Biochemist: The target is a bacterial protein of the nuclear transport factor 2 family, and the binder is a nanobody.

Target: MGGSYTMAFQDKTNELPSTIEAEQELRRINERWVAAVIGGDTATLDQLMADDCIFTYVLEGDDKTQFIRDIEAGDLKVDDLKRDNVEVRIYGSTGVLIALDTADWKYKGHYIKGHYRSMHVYSERDGIWQIVAIQSSPISMK

Starting design: QVQLVESGGGLVQAEGSLRLSCLVSGDGFDRYTLGWYRQAPGKQREFVARITTNGRLSYADSVRGRFTISKDNSKKTLYLQMGSLQPEDTAVYYCRLARRKVYWGQGTQVTVSS

This is the structural model for those sequences.
Amino acid sequence: MGGSYTMAFQDKTNELPSTIEAEQELRRINERWVAAVIGGDTATLDQLMADDCIFTYVLEGDDKTQFIRDIEAGDLKVDDLKRDNVEVRIYGSTGVLIALDTADWKYKGHYIKGHYRSMHVYSERDGIWQIVAIQSSPISMK
Amino acid sequence: QVQLVESGGGLVQAEGSLRLSCLVSGDGFDRYTLGWYRQAPGKQREFVARITTNGRLSYADSVRGRFTISKDNSKKTLYLQMGSLQPEDTAVYYCRLARRKVYWGQGTQVTVSS
């Protein structure tokens, strides 16, 4: 907590330090998520992603449960994920991260290289931010 | 369609034990993250414990070491073993299943007398 904004806060405007803290937390979660995805660290992924998280990474894979299961089975492997142009926006207890991704990954034996516009949606529940939705759309890097 | 029925609540003296059960009807029990939540009078519903599809466990700090979550996939039943109960554990306890959709039980009352 920065603390430099302690004087005379307005009720709704007193969210500036908490908005800064929330943005920092989403960026920390994002960095941990990227590292955990590359490392296949499903214990960390379980912590960072809500139990009801929606994540359609392939046609048959559309939630956290299948995502973790595919990683543990070796059916999904992310060899590298470079995330650029990260933007974060806070809307109260909801946060949105968007980024430009370059990914090398493999699904059920099929090696895939691609560029994506990715969005993570976060929700703060009981004082804890978690990822509640992920979507990535293929893009042309021209 | 998924339905959840909690049981095992009741009145117990402080330092006592109870075991809650949540029977799940419908397919796919083994594909949900399962959890227990509780709501004391005048308070918001709070997390108690959860178990993931691959067996990872999480507990609220207030119950760690006293409560144990477990499940039996063949019986489609989620359990909460509650030990060293205190009056502050008095609440309605709800089971929760989560994947794309979230399902809640109707709750079972636990009352811990001092």

How does the nanobody sit?

Structural biologist: Every structure and outcome here is a computed prediction, untested by experiment. Numbering runs sequentially along each chain, with no antibody scheme. The nanobody brings arginines to a largely acidic surface. Its CDR3 meets the target's loop residues Asp51, Asp52, Asp62 and Asp63, while CDR2 reaches the helical residues Thr42, Ala43, Asp46 and Glu72. CDR1 lies against the target's Arg69.

Biochemist: Take that as the parent sequence. Its Arg100, in CDR3, touches the target's Ile54, Asp62 and Asp63, with a salt bridge to Asp62 and a hydrogen bond to that residue's backbone. With R100Y, would it be expected to hold on more firmly?

Structural biologist: No, far less firmly, by the prediction. The mutant cannot be placed reliably. Tyrosine has no positive charge to offer the aspartates, which probably explains the loss.

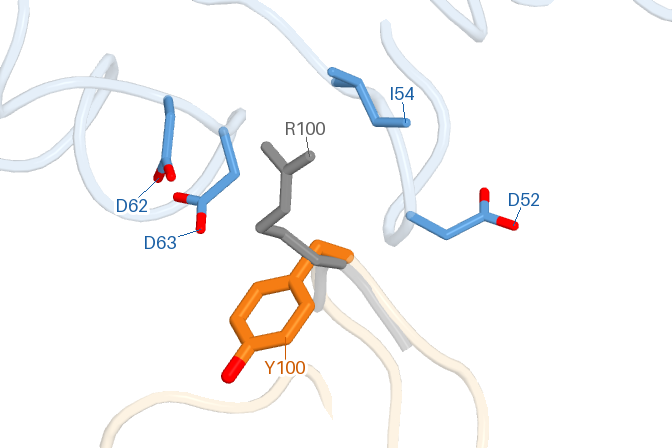
R100Y overlaid on the parent's pose, with the old side chain gray, the new one orange, and target Asp52, Ile54, Asp62 and Asp63 blue. The close-ups each come from a single predicted structure, whose polar contacts are dashed; a bond that most other predictions lack is treated as absent in the text.

Biochemist: The binder's Arg56 hydrogen-bonds to target Thr42, rests on Ala43 and Asp46, and pairs with Glu72. Its Arg99 lies against target Thr65 and forms a salt bridge with Asp63. Any binding penalty from R56Y+R99F?

Structural biologist: Yes, a large predicted penalty, and no dependable pose. Losing salt bridges in both CDR2 and CDR3 is the likely cause, though I can't divide the blame.

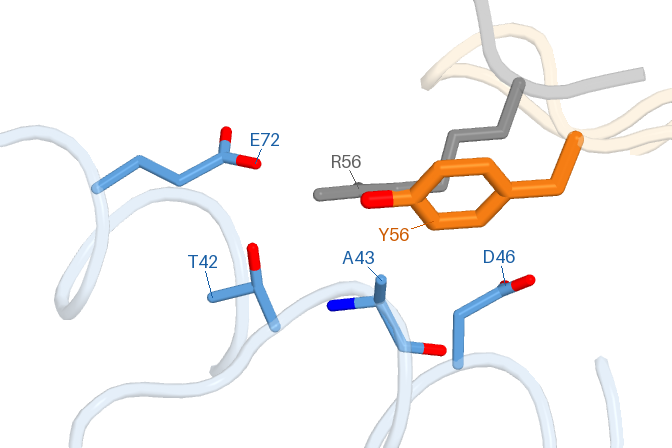
R56Y beside target Thr42, Ala43, Asp46 and Glu72.

Biochemist: Thr52 in CDR2 only grazes the target's Asp46. Following T52S, how does the binder compare with the parent sequence?

Structural biologist: It is predicted to bind better, so T52S is carried forward. Serine grazes Asp46 just as lightly. Elsewhere, the binder's Arg31 gains a backbone hydrogen bond to target Thr65, and its Arg56 comes off Asp46. The smaller residue may let the loops settle differently, but its own contacts don't explain the gain.

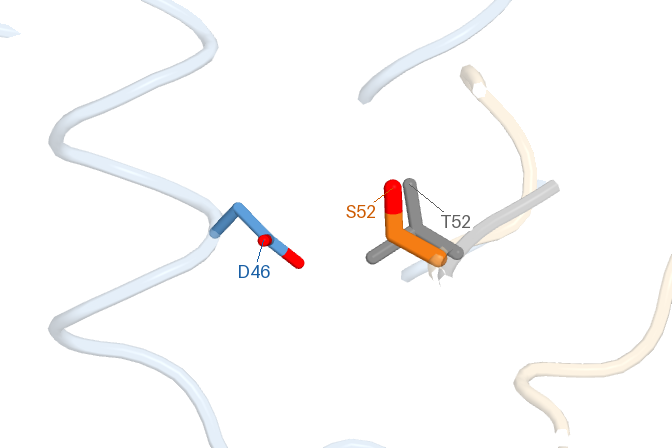
T52S beside target Asp46.

Biochemist: In this new parent sequence, Arg100 keeps its contacts with target Ile54, Asp62 and Asp63. Weaker or stronger with R100Y here?

Structural biologist: Weaker, as modelled, and again the placement is uncertain. The binder's Ser52 apparently doesn't make up for the missing arginine.

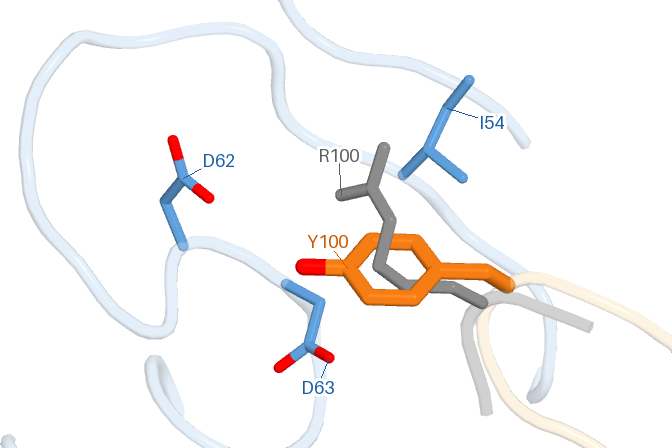
R100Y with target Ile54, Asp62 and Asp63.

Biochemist: Asp30 in CDR1 makes a backbone hydrogen bond and a salt bridge with target Arg69, and the binder's Arg56 still reaches target Thr42, Ala43 and Glu72. Is D30P+R56L a help, a hindrance or neither?

Structural biologist: Neither, really, in the prediction, so the parent sequence stays. Proline keeps the backbone bond and leucine still touches Ala43. Both salt bridges go, along with some other contacts, which suggests that neither bridge is essential.

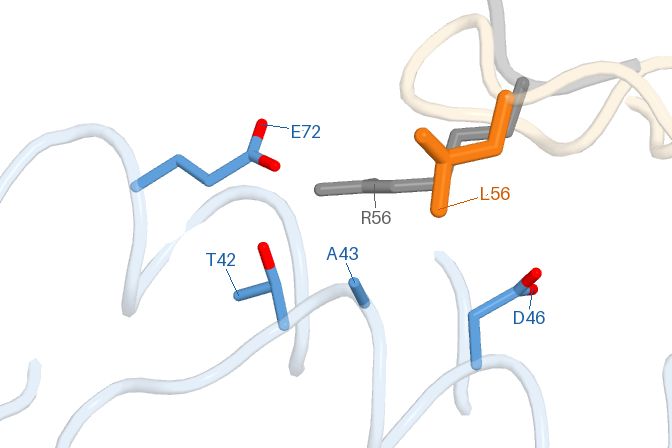
R56L with target Thr42, Ala43, Asp46 and Glu72.

Biochemist: Asn54 in CDR2 hydrogen-bonds to target Glu72, while Arg99 in CDR3 sits on target Asp63 and Thr65. Would N54R+R99Y give a firmer hold?

Structural biologist: No, the computed hold is far weaker, with no trustworthy pose. Both mutants that put an aromatic ring at binder position 99 fare badly, so I suspect the bridge to Asp63 matters, although each carries another substitution.

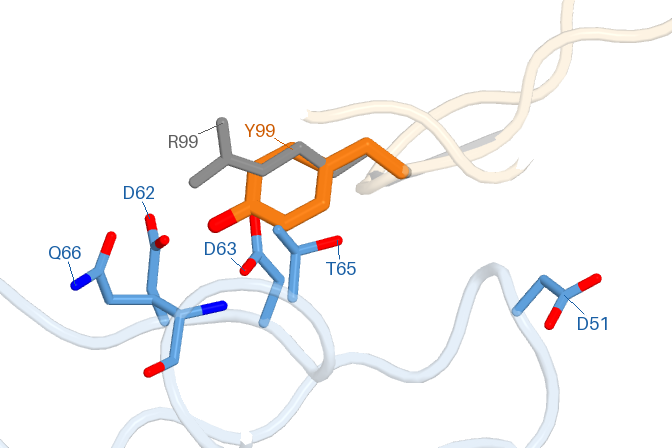
R99Y overlaid on the parent's pose, with target Asp51, Asp62, Asp63, Thr65 and Gln66.

Biochemist: Back to the binder's Arg100, paired with target Asp62 and touching Ile54 and Asp63. Does R100H carry a penalty?

Structural biologist: Yes, a penalty is predicted. Histidine hydrogen-bonds to Asp63 but gives up Asp62 and Ile54. It is shorter than arginine and, like tyrosine, mostly uncharged, so this site seems to need reach and charge together.

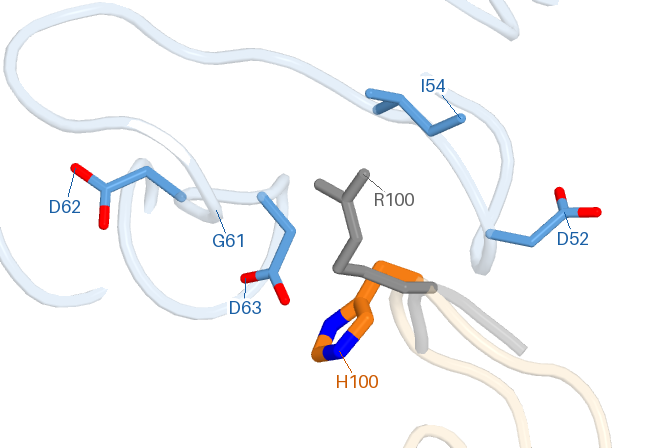
R100H among target Asp52, Ile54, Gly61, Asp62 and Asp63.

Biochemist: In CDR1, Arg31 has a backbone hydrogen bond to target Thr65, bonds to Gln66 and presses against Arg69. The binder's Thr33 rests on target Asp51. How does R31S+T33V compare with the parent sequence?

Structural biologist: Its predicted binding is better, and both substitutions are kept. Serine retains the backbone bond, and valine, shaped much like threonine, still rests on Asp51. Removing a positive charge beside Arg69 plausibly eases repulsion, but neither substitution is tested alone. The binder's Arg99 also ends up near Arg69, and its Arg56 lets go of target Thr42 and Glu72.

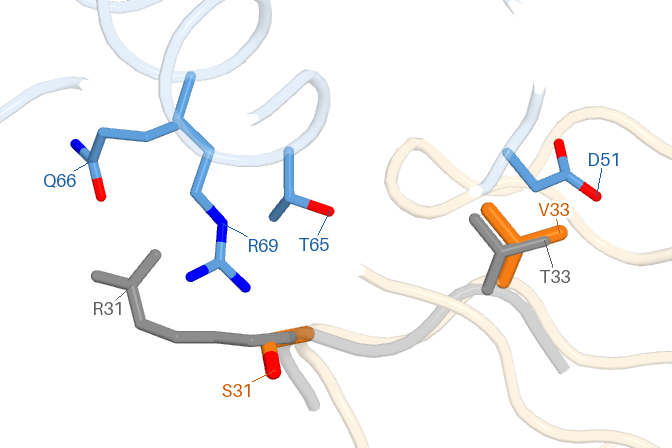
R31S+T33V with target Asp51, Thr65, Gln66 and Arg69.

Biochemist: That leaves the binder's Arg56 touching only target Ala43, with its Asn54 still bonded to target Glu72. Weaker or stronger with N54R+R56S?

Structural biologist: Weaker, the prediction says. The new arginine pairs with Glu72, hydrogen-bonds to Thr42 and lies against Ala43 and Ile68 of the target. However, the serine finds no lasting contact, and the binder's Arg100 slips off target Asp63. Those losses may outweigh the gains, or a long side chain may fit position 54 less well than it appears to.

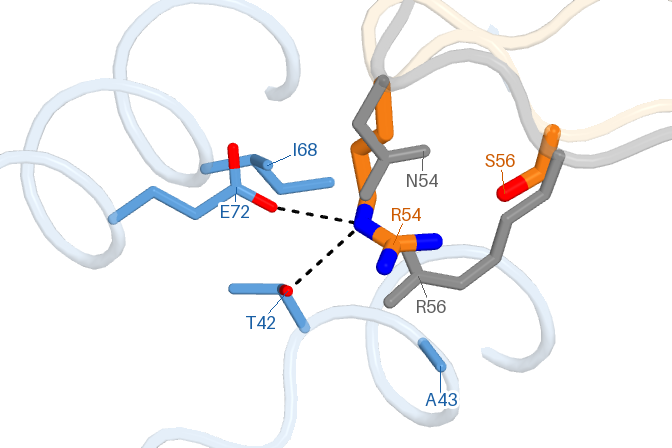
N54R+R56S with target Thr42, Ala43, Ile68 and Glu72.

Biochemist: Ala98 in CDR3 sits against target Asp51, and Arg56 in CDR2 against target Ala43. What is your verdict on R56Y+A98H?

Structural biologist: A hindrance to predicted binding. Tyrosine hydrogen-bonds to target Thr42 and Glu72 and covers Ala43 and Asp46, while histidine touches Asp52 in place of Asp51. The binder's Thr53 gains a bond to target Thr65, and its Asn54 trades target Glu72 for Ile68. Meanwhile, CDR1 loses its backbone bonds to Thr65 and Arg69. The two rings may nudge the binder out of register.

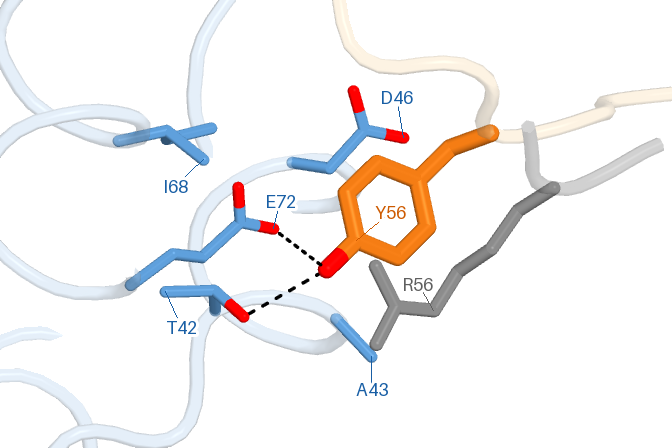
R56Y among target Thr42, Ala43, Asp46, Ile68 and Glu72.

Biochemist: Arg50 in CDR2 bridges target Asp46 and Asp51, close to Lys64, and the binder's Asp30 has its backbone bond to target Arg69. Would the nanobody hold more firmly with D30N+R50N?

Structural biologist: No, it is expected to hold far less firmly, and no clear pose emerges. Since position 30 accepts proline in an earlier mutant, I suspect R50N. A short, neutral asparagine cannot form salt bridges with two aspartates.

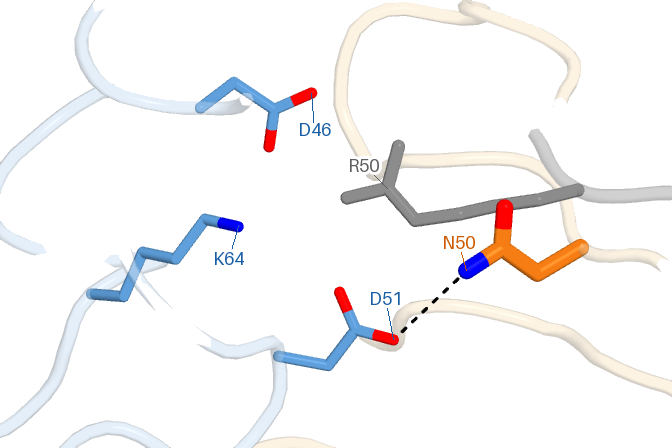
R50N with target Asp46, Asp51 and Lys64.

Biochemist: Consider again the binder's Arg56 on target Ala43, and its Ala98 on target Asp51. Any penalty from R56M+A98M?

Structural biologist: Yes, a heavy one is predicted, and the pose is too uncertain to read contacts from. Leucine seems tolerated at 56, whereas both mutants that enlarge Ala98 lose ground. Crowding near Asp51 is a reasonable guess, though no mutant isolates it.

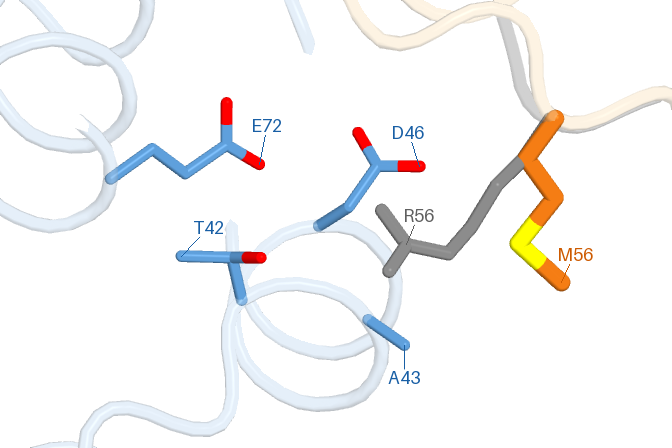
R56M overlaid on the parent's pose, with target Thr42, Ala43, Asp46 and Glu72.

Biochemist: The binder's Ser31 has a backbone bond to target Thr65, and its Arg50 pairs with target Asp46 and Asp51. How does S31Y+R50F compare with the parent sequence?

Structural biologist: Modelled binding is far worse, with no reliable placement. Phenylalanine would put a nonpolar ring against two carboxylates, which again points to Arg50, although a bulky tyrosine at 31 could contribute.

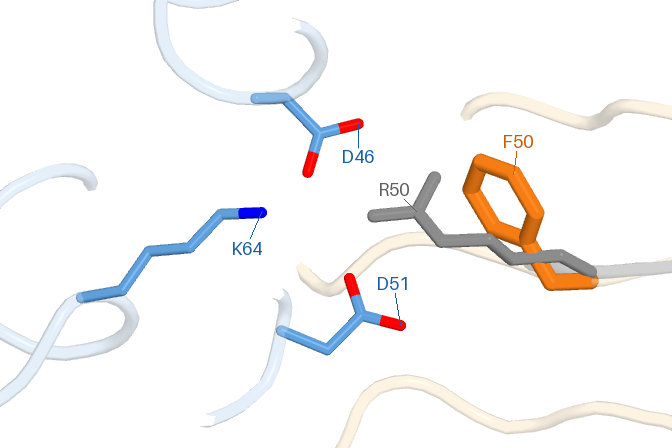
R50F with target Asp46, Asp51 and Lys64.

Biochemist: Arg96 in CDR3 also pairs with target Asp51, but lies near the target's Arg125. Weaker or stronger with R96Y?

Structural biologist: Weaker, as computed. Tyrosine only brushes Asp51. The salt bridge appears to be worth more than any relief from repulsion by Arg125.

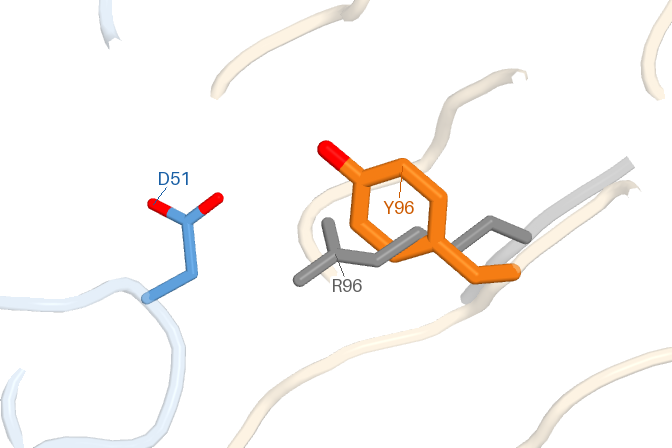
R96Y beside target Asp51.

Biochemist: Val102 in CDR3 leans on target Asp52. Does V102L help, hinder or do neither?

Structural biologist: It helps in the prediction and joins the parent sequence. Leucine still leans on Asp52, and its extra length may improve the fit. Elsewhere, the binder's Arg56 regains its bonds to target Thr42 and Glu72, and its Arg96 is no longer close to target Arg125, though its Arg100 loses packing against target Asp62. The benefit could therefore be indirect.

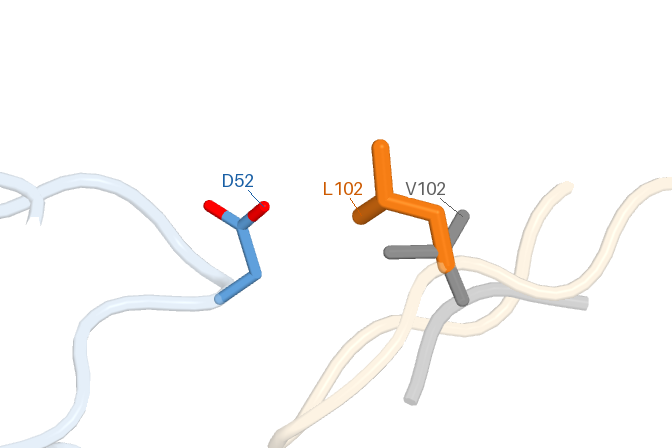
V102L beside target Asp52.

Biochemist: The binder's Asn54 now both touches and hydrogen-bonds to target Glu72. Would N54S make the hold firmer?

Structural biologist: Yes, the predicted hold is firmer, and the substitution stays. Serine keeps the hydrogen bond with less bulk, and the binder's Asp30 gains a salt bridge to target Arg69. A small polar residue may let the loops sit more comfortably along that helix, consistent with both Arg54 mutants faring worse.

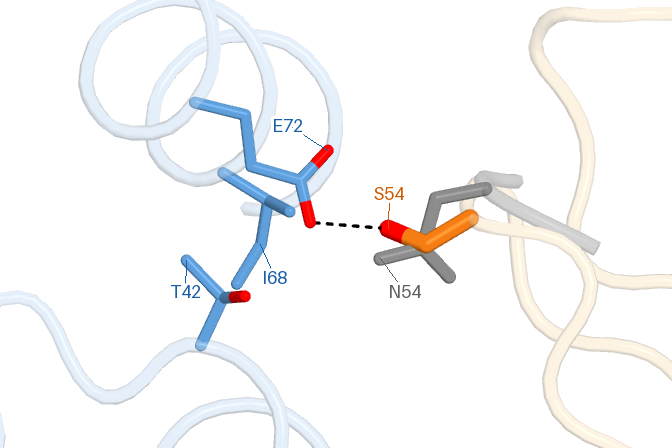
N54S with target Thr42, Ile68 and Glu72.

Biochemist: Which design comes out best overall?

Structural biologist: The one carrying R31S+T33V+T52S+N54S+V102L. It is predicted to bind far better than the starting design, and its interface is modelled with confidence.

Final design: QVQLVESGGGLVQAEGSLRLSCLVSGDGFDSYVLGWYRQAPGKQREFVARISTSGRLSYADSVRGRFTISKDNSKKTLYLQMGSLQPEDTAVYYCRLARRKLYWGQGTQVTVSS

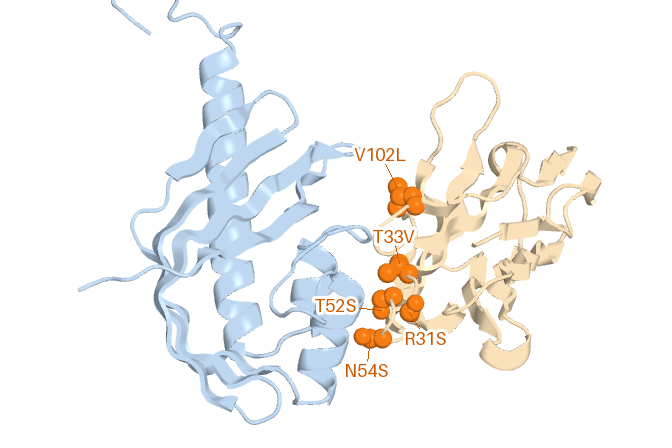
The whole final complex, with the target pale blue, the binder pale orange, and side chains that differ from the start as orange spheres.

Biochemist: So what does this target want from a binder?

Structural biologist: The predictions favor arginines facing its aspartates: binder Arg50 on target Asp46 and Asp51, Arg96 on Asp51, Arg99 on Asp63, and Arg100 on Asp62. Single substitutions support this at 96 and 100, while the case for 50 and 99 rests on double mutants. The binder's Arg56 seems more negotiable.

Around those charges, they favor modest side chains on the binder: serine at 31 near the target's Thr65, serine at 52, and serine at 54 to hydrogen-bond with target Glu72. Valine at 33 and alanine at 98 fit against target Asp51, and leucine at 102 against Asp52. They argue against swapping the anchoring arginines for aromatic or other neutral residues, and probably against bulk at 54 or 98. A larger side chain can collect new contacts while the design as a whole is predicted to bind worse.